Researcher: What surface does this nanobody cover on its target, a bacterial DUF1653 domain-containing protein?

Target: MVHREMSTIKPGIYKHYKNKNYKVLCEATHSESGETVVVYQCLYGDNSIWVRPKEMFLELVAVDGIKIPRFAYVSAVDEK

Starting nanobody: DVQLVESGGGLVQAGGSLRLSCAASGFTYDSYYDYWGRQAPGKGREWVSGIDSDLGDTAYASSVKGRFTISRDNAKNTLYLQMNNLKPEDTALYYCARIDYSINSTTTRYWGQGTQVTVSS

Backbone model:
């Protein structure tokens, strides 16, 4: 596991490594597990809102032998 | 034209240090992920270390953590890799790469030609 040192996830538009865009809304605490989760919204399809543990949101994924961000920050919400 | 040019490679004895540089030019994107990779003769490419443009978060392959440090000088548009306590298994062609991100387009990957690092025992 590769750790990134990040105290709070920056809200804004993120790009998933499979080239889909998401809006990160905030961090939250899972009431049962105590884990910090990232709350984000798909910017495609039904625009559903999802959560993912912060560590998994921040992790690098292997793509063709190269580790790249699962989610990369692109811009603030009011930018393109 | 976009360009990534590596420098600072060479021959060094085990235990020594080198600092690699990667000069970037011609890029216009605001958000990107820069990384160093390496390729030893007869082996596949290995990701070594990466750094993102906005958050400055760094990451390292386990084989180099504690010995290598990635950094970037935004004023010079230059990516660095400080390599300390070098070992013969670090011998490889080292290349830098950039992944550009945009809301409205497919991500684009760029890489340089590489700089050779040879570590003798």
């Amino acid at each position: 596991m590769v750790h990134r040192e990040m105290s709070t996830i920056k809200p804004g538009i993120y790009k998933h490594y499979k080239n889909k865009n998401y809006k990160v809304l905030c961090e939250a605490t899972h009431s049962e597990s105590g884990e910090t989760v990232v709350v984000y919204q798909c910017l495609y399809g039904d625009n559903s809102i999802w959560v993912r543990p912060k560590e998994m949101f921040l992790e690098l994924v292997a793509v063709d032998g190269i580790k790249i961000p699962r989610f990369a920050y692109v811009s603030a919400v009011d930018e393109k | 034209d976009v360009q990534l040019v590596e420098s600072g490679g060479g021959l060094v004895q085990a235990g020594g240090s080198l600092r690699l540089s990667c000069a970037a030019s011609g890029f216009t994107y605001d958000s990107y992920y820069d990384y160093w990779g390496r390729q030893a003769p007869g082996k596949g490419r290995e990701w070594v270390s990466g750094i993102d443009s906005d958050l400055g978060d760094t990451a390292y392959a386990s084989s180099v953590k504690g010995r290598f440090t990635i950094s970037r000088d935004n004023a010079k548009n230059t990516l660095y890799l400080q390599m300390n306590n070098l070992k013969p298994e670090d011998t490889a062609l080292y290349y830098c790469a950039r992944i550009d991100y945009s809301i409205n387009s497919t991500t684009t990957r760029y890489w340089g030609q590489g700089t050779q690092v040879t570590v003798s025992s």

Modeller: Mostly strands, including Lys15, Asn21 and much of the stretch from Ile66 to Val74, which offer hydrophobic side chains and hydrogen-bonding partners. Every complex here is a computed model, and every outcome is a prediction from it, not a measurement. Numbering is sequential along each chain, not an antibody scheme.

Researcher: The first round is Y101F, in CDR3. How does it fare?

Modeller: Predicted binding is reduced. The binder's Tyr101 rests against target Ala72, whereas the phenylalanine variant has no reliable pose. Only the hydroxyl is removed, which suggests it matters, though that contact doesn't explain why.

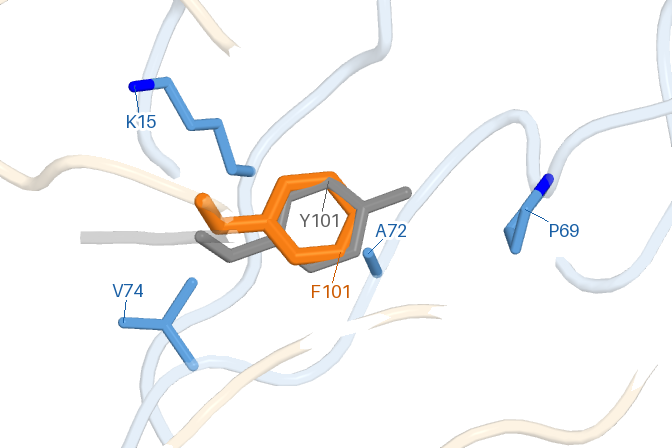
Y101F with target Lys15, Pro69, Ala72 and Val74; close-ups show the old side chain gray, the new one orange and target residues blue. These views use one predicted model apiece and draw its polar contacts as dashes; a bond that most other predictions lack is treated as absent in the text.

Researcher: And Y33L, in CDR1?

Modeller: It comes out far behind in the prediction. Tyr33 hydrogen-bonds to the backbone of target Lys67 and lies against Ile68 and Pro69. With leucine, the binder cannot be placed confidently. Leucine is hydrophobic but lacks the hydroxyl and flat ring this site probably needs.

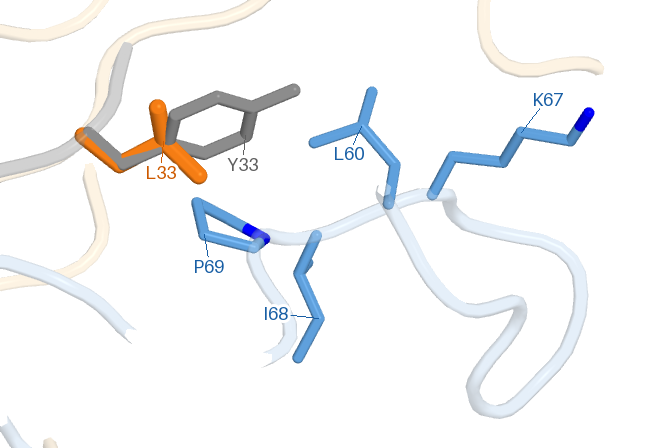
Y33L laid onto the parent's pose, with target Lys67, Ile68 and Pro69.

Researcher: What about I103E, in CDR3?

Modeller: Predicted affinity is much lower. Ile103 nestles against target Ile13 and Val74, while its backbone hydrogen-bonds to Lys15 and Asn21. Glutamate yields no trustworthy complex, plausibly because a flexible, charged side chain fits poorly where a branched hydrocarbon sat.

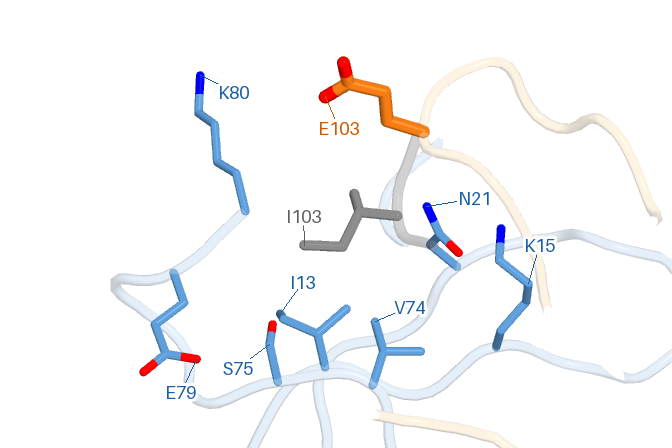
I103E laid onto the parent's pose, with target Ile13, Lys15, Asn21 and Val74.

Researcher: What does T107P do in the same loop?

Modeller: The predicted effect is positive, and this becomes the parent sequence. Proline keeps threonine's contact with target Lys15, and the binder's neighboring Thr106 gains a hydrogen bond to target Asn19. Proline restricts backbone rotation, so it may hold CDR3 in a suitable shape.

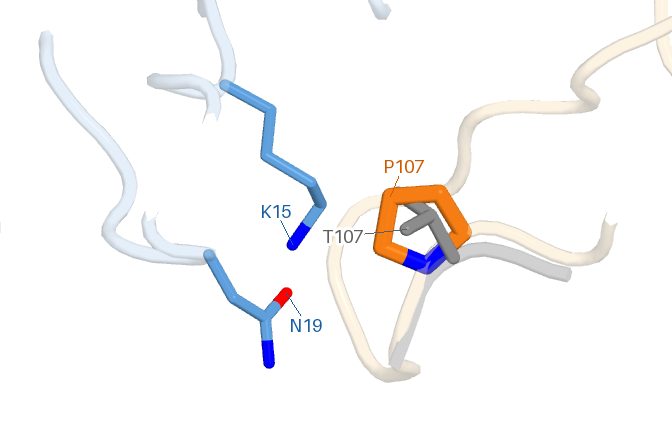
T107P with target Lys15 and Asn19.

Researcher: On that parent, how about Y33K?

Modeller: Predicted binding is sharply reduced. Tyr33 lies along target Lys67, Ile68 and Pro69, still bonded to the Lys67 backbone, while the variant's placement is uncertain. Lysine can donate hydrogen bonds, but it probably cannot replace the ring's broad contact.

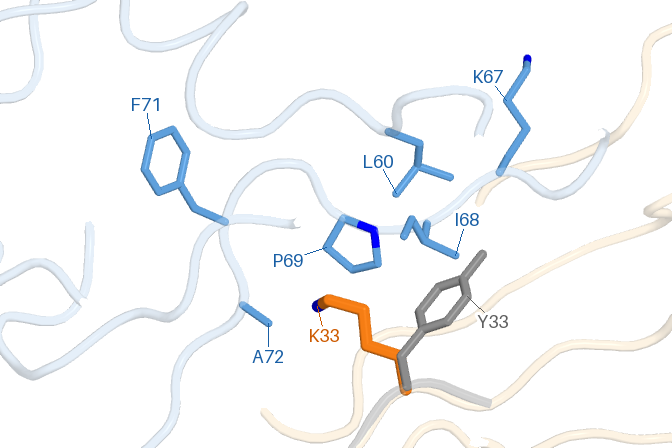
Y33K laid onto the parent's pose, with target Lys67, Ile68 and Pro69.

Researcher: And R109L, toward the end of CDR3?

Modeller: The predicted effect is strongly negative. Arg109 only grazes target Val63, Ile66 and Ile68. Leucine might seem suited to those hydrophobic neighbors, yet no dependable pose emerges. Such light contacts don't explain the loss.

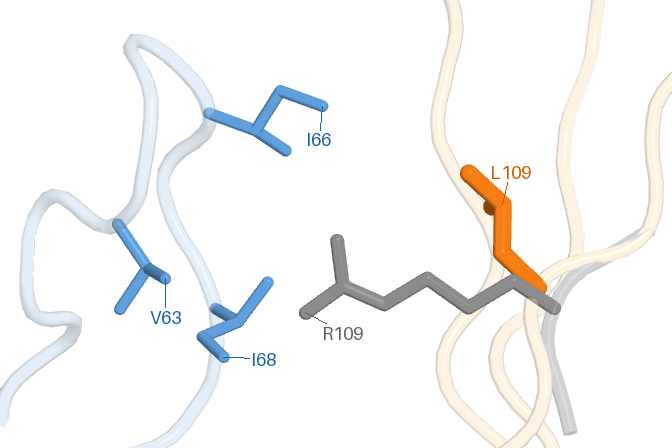
R109L laid onto the parent's pose, with target Val63, Ile66 and Ile68.

Researcher: What happens with T58I, in CDR2?

Modeller: It falls far behind in the prediction. Thr58 just brushes target Arg4, and the isoleucine variant has no clear binding position. A small polar side chain may suit this spot, but the contacts leave the cause open.

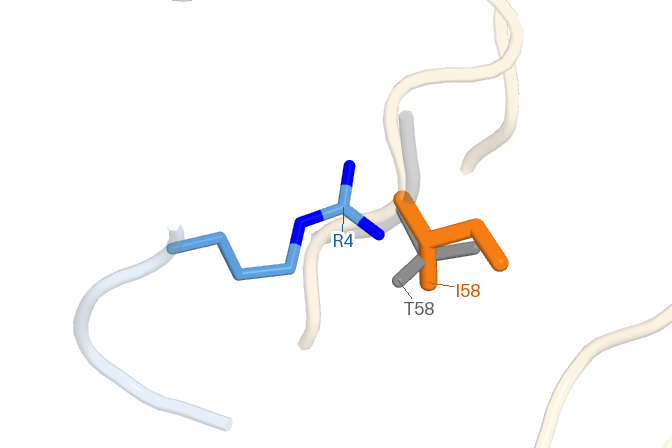
T58I laid onto the parent's pose, with target Arg4.

Researcher: And S102R with P107K, both in CDR3?

Modeller: Together they give much lower predicted affinity. The Ser102 backbone hydrogen-bonds to target Lys15, which Pro107 also touches, and the double mutant has no convincing pose. Added positive charge near that lysine could hurt, as could losing proline's rigidity, but neither mutation can be singled out.

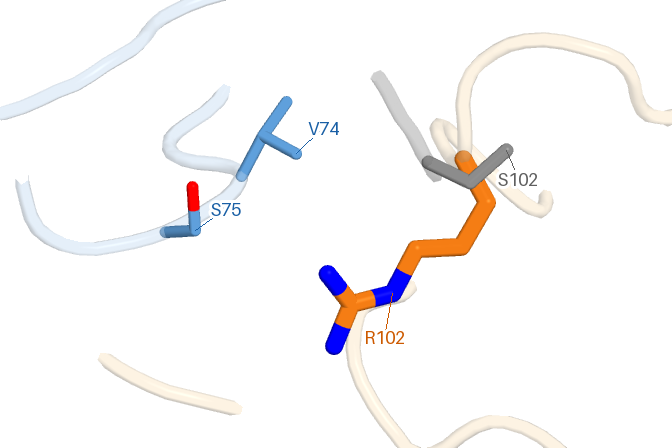
S102R with target Val74 and Ser75.

Researcher: How does I103A compare with the parent sequence?

Modeller: Predicted binding is greatly reduced. In this parent, Ile103 holds target Lys15 and Asn21 through its backbone. Alanine could make those bonds in principle, yet its complex is uncertain. The larger side chain may help position that backbone.

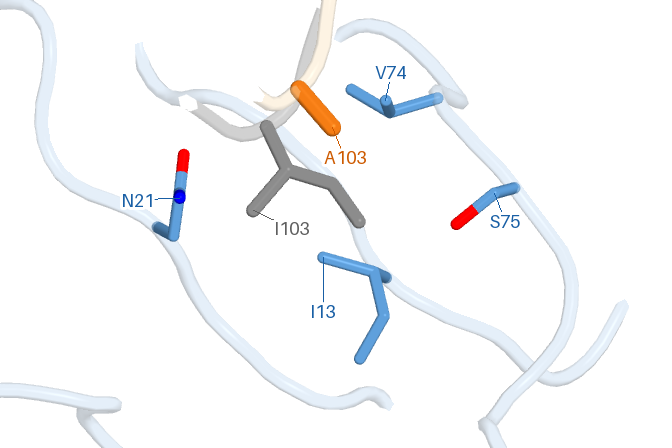
I103A laid onto the parent's pose, with target Ile13, Asn21 and Val74.

Researcher: What about G56V, in CDR2?

Modeller: This has a large negative predicted effect. Gly56 has no consistent target contact, and the valine variant cannot be placed reliably, so contacts offer no explanation. Glycine permits backbone angles that valine disfavors, and the loop may need them.

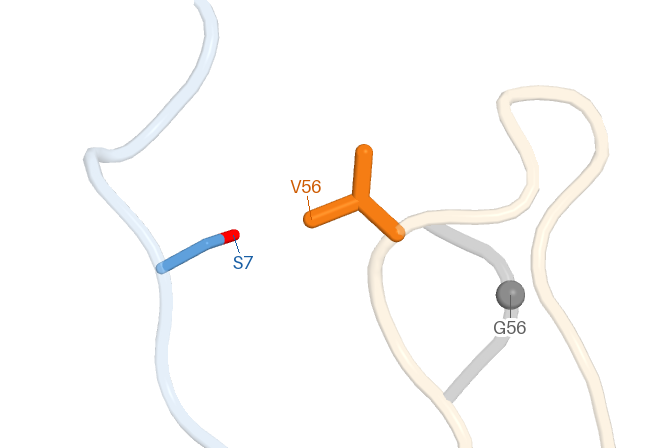
G56V with target Ser7.

Researcher: And T106P, beside the binder's Pro107?

Modeller: Predicted affinity is far lower. Thr106 hydrogen-bonds to target Asn19, while the mutant gives no credible pose. Proline has neither a hydroxyl nor a backbone NH, so it may forfeit that bond or bend the loop unfavorably.

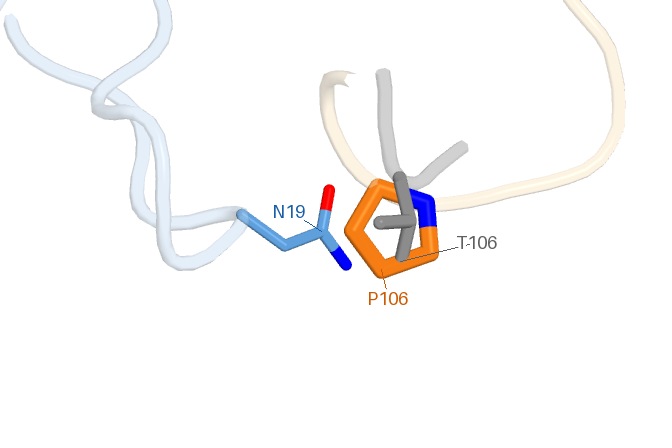
T106P with target Asn19.

Researcher: What about pairing I103L and R109V in CDR3?

Modeller: The pair comes out far behind in the prediction. The parent has Ile103's backbone bonds to target Lys15 and Asn21, and Arg109's glancing contact around target Ile66; the variant has no secure placement. Altered branching at 103 or the missing arginine could be responsible, and this round cannot separate them.

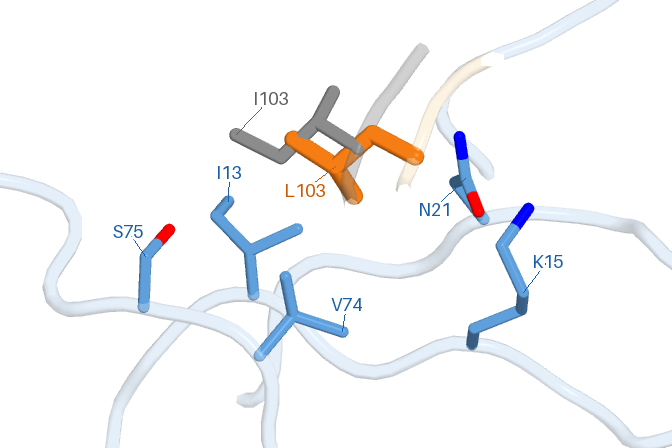
I103L with target Ile13, Lys15, Asn21 and Val74.

Researcher: How does D57L fare in CDR2?

Modeller: Predicted binding is improved, so it joins T107P in the parent sequence. Asp57 lies against target Arg4 and forms a salt bridge with it, whereas Leu57 only skims target Met6. However, the binder's Leu55 gains contact with target Lys10. The loop may settle more favorably, and an exposed salt bridge is often worth little because water competes for the charges.

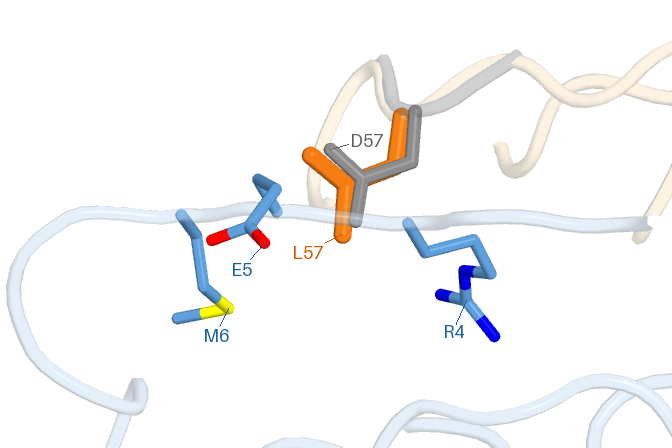
D57L with target Arg4, Glu5 and Met6.

Researcher: And Y33R on that background?

Modeller: The predicted effect is heavily negative. Tyrosine's bond to the target's Lys67 backbone and its fit along Lys67, Ile68 and Pro69 give way to an uncertain complex. Like leucine and lysine, arginine probably cannot imitate a rigid ring tipped with a hydroxyl.

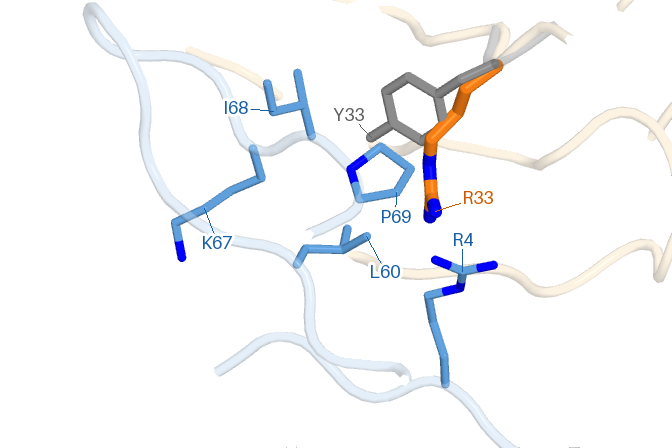
Y33R laid onto the parent's pose, with target Lys67, Ile68 and Pro69.

Researcher: What does D54V do in CDR2?

Modeller: Predicted binding is essentially unchanged, so the parent stays. Asp54 forms a salt bridge with target Lys10 and touches Tyr73; valine makes nonpolar contact with both. Elsewhere, binder Ser31 loses its hydrogen bond to the target's Val74 backbone, and binder Leu55 leaves Lys10. Gains and losses appear to cancel.

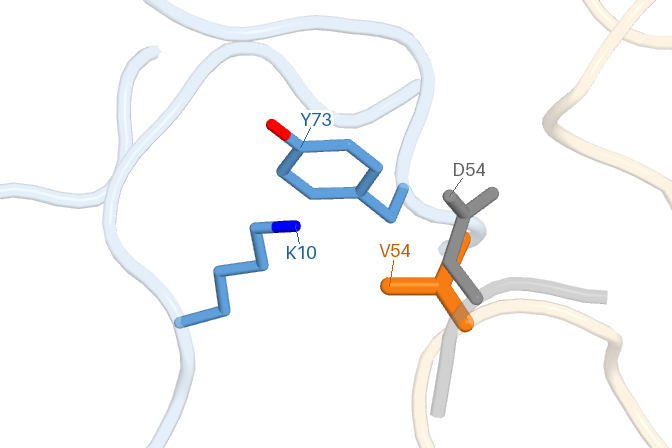
D54V with target Lys10 and Tyr73.

Researcher: And D54V together with D52Q, also in CDR2?

Modeller: Predicted affinity is higher, and both enter the parent sequence. Asp52 has no stable target contact, but Gln52 reaches target Pro69. Val54 again trades the salt bridge for packing against Lys10 and Tyr73, and Ser31 again loses its Val74 bond. Since D54V alone is neutral, the longer, uncharged glutamine probably supplies the gain, although it may need valine alongside.

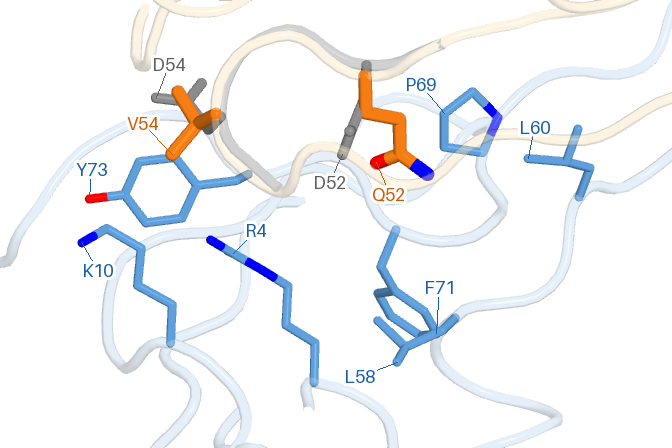
D52Q and D54V with target Lys10, Pro69, Phe71 and Tyr73.

Researcher: What about T106S, in CDR3?

Modeller: It comes out about level in the prediction and isn't kept. Serine retains a hydroxyl and the hydrogen bond to target Asn19, although the binder's Ile103 loses its backbone bond to target Lys15. Threonine's methyl group seems to matter little.

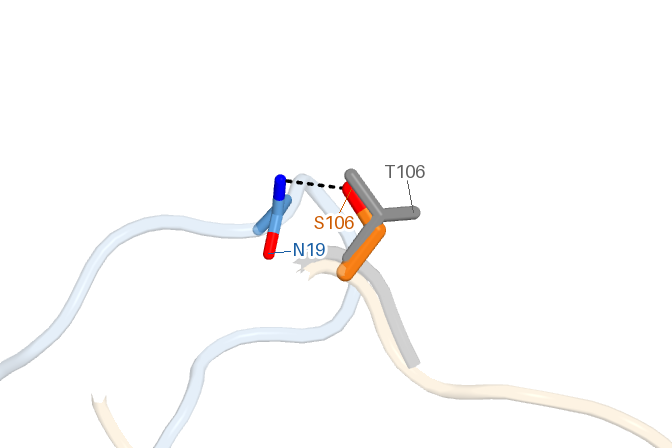
T106S with target Asn19.

Researcher: And Y33D in CDR1 with L57F in CDR2?

Modeller: Predicted binding is reduced. Asp33 keeps only the contact with target Pro69, giving up Lys67 and Ile68, and both it and the binder's framework Trp47 lack the parent's bonds to the Lys67 backbone. Phe57 touches target Leu58, as Leu57 does in this parent. That points toward losing tyrosine as the cause, though neither mutation is tested alone.

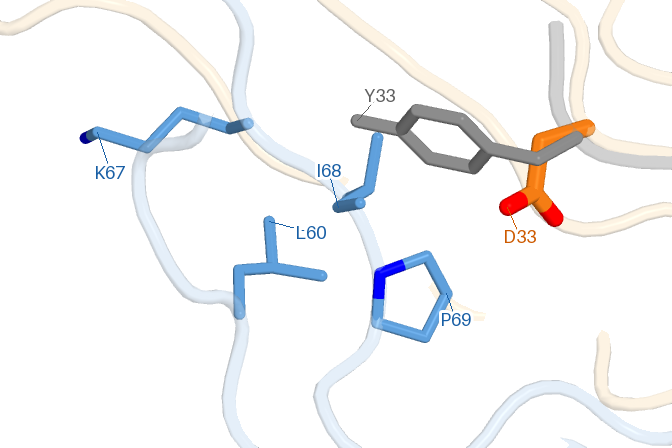
Y33D with target Leu60, Lys67, Ile68 and Pro69.

Researcher: Which design ranks best overall?

Modeller: The one carrying D52Q, D54V, D57L and T107P. It comes out far ahead of the start in the prediction, with a confidently modeled interface.

Its sequence: DVQLVESGGGLVQAGGSLRLSCAASGFTYDSYYDYWGRQAPGKGREWVSGIQSVLGLTAYASSVKGRFTISRDNAKNTLYLQMNNLKPEDTALYYCARIDYSINSTPTRYWGQGTQVTVSS

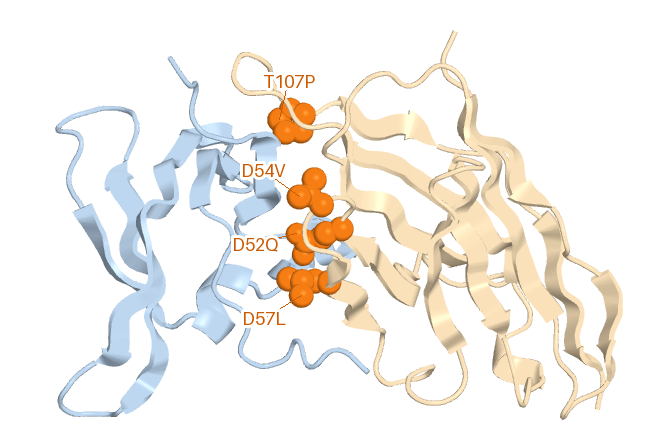
The whole final complex, target pale blue and binder pale orange, with side chains that differ from the start as orange spheres.

Researcher: So what does this target want from a binder?

Modeller: The predictions favor aromatic side chains along the target's Ile66 to Pro69 strand: binder Tyr33, Tyr35 and Trp47, with Tyr33 and Trp47 hydrogen-bonding to its backbone. In CDR3, they favor tyrosine at 101, isoleucine at 103, a small hydroxyl side chain at 106 and proline at 107, with the backbone at 102 and 103 bonding to target Lys15. In CDR2, they favor leucine at 57 and glutamine at 52 paired with valine at 54, all replacing aspartates.

They argue against replacing binder Tyr33, shrinking or charging Ile103, putting proline at 106, or making 102 and 107 both positive. Hydrophobic replacements at Gly56, Thr58 and Arg109 also fare poorly, so a residue with little target contact is not necessarily free to change.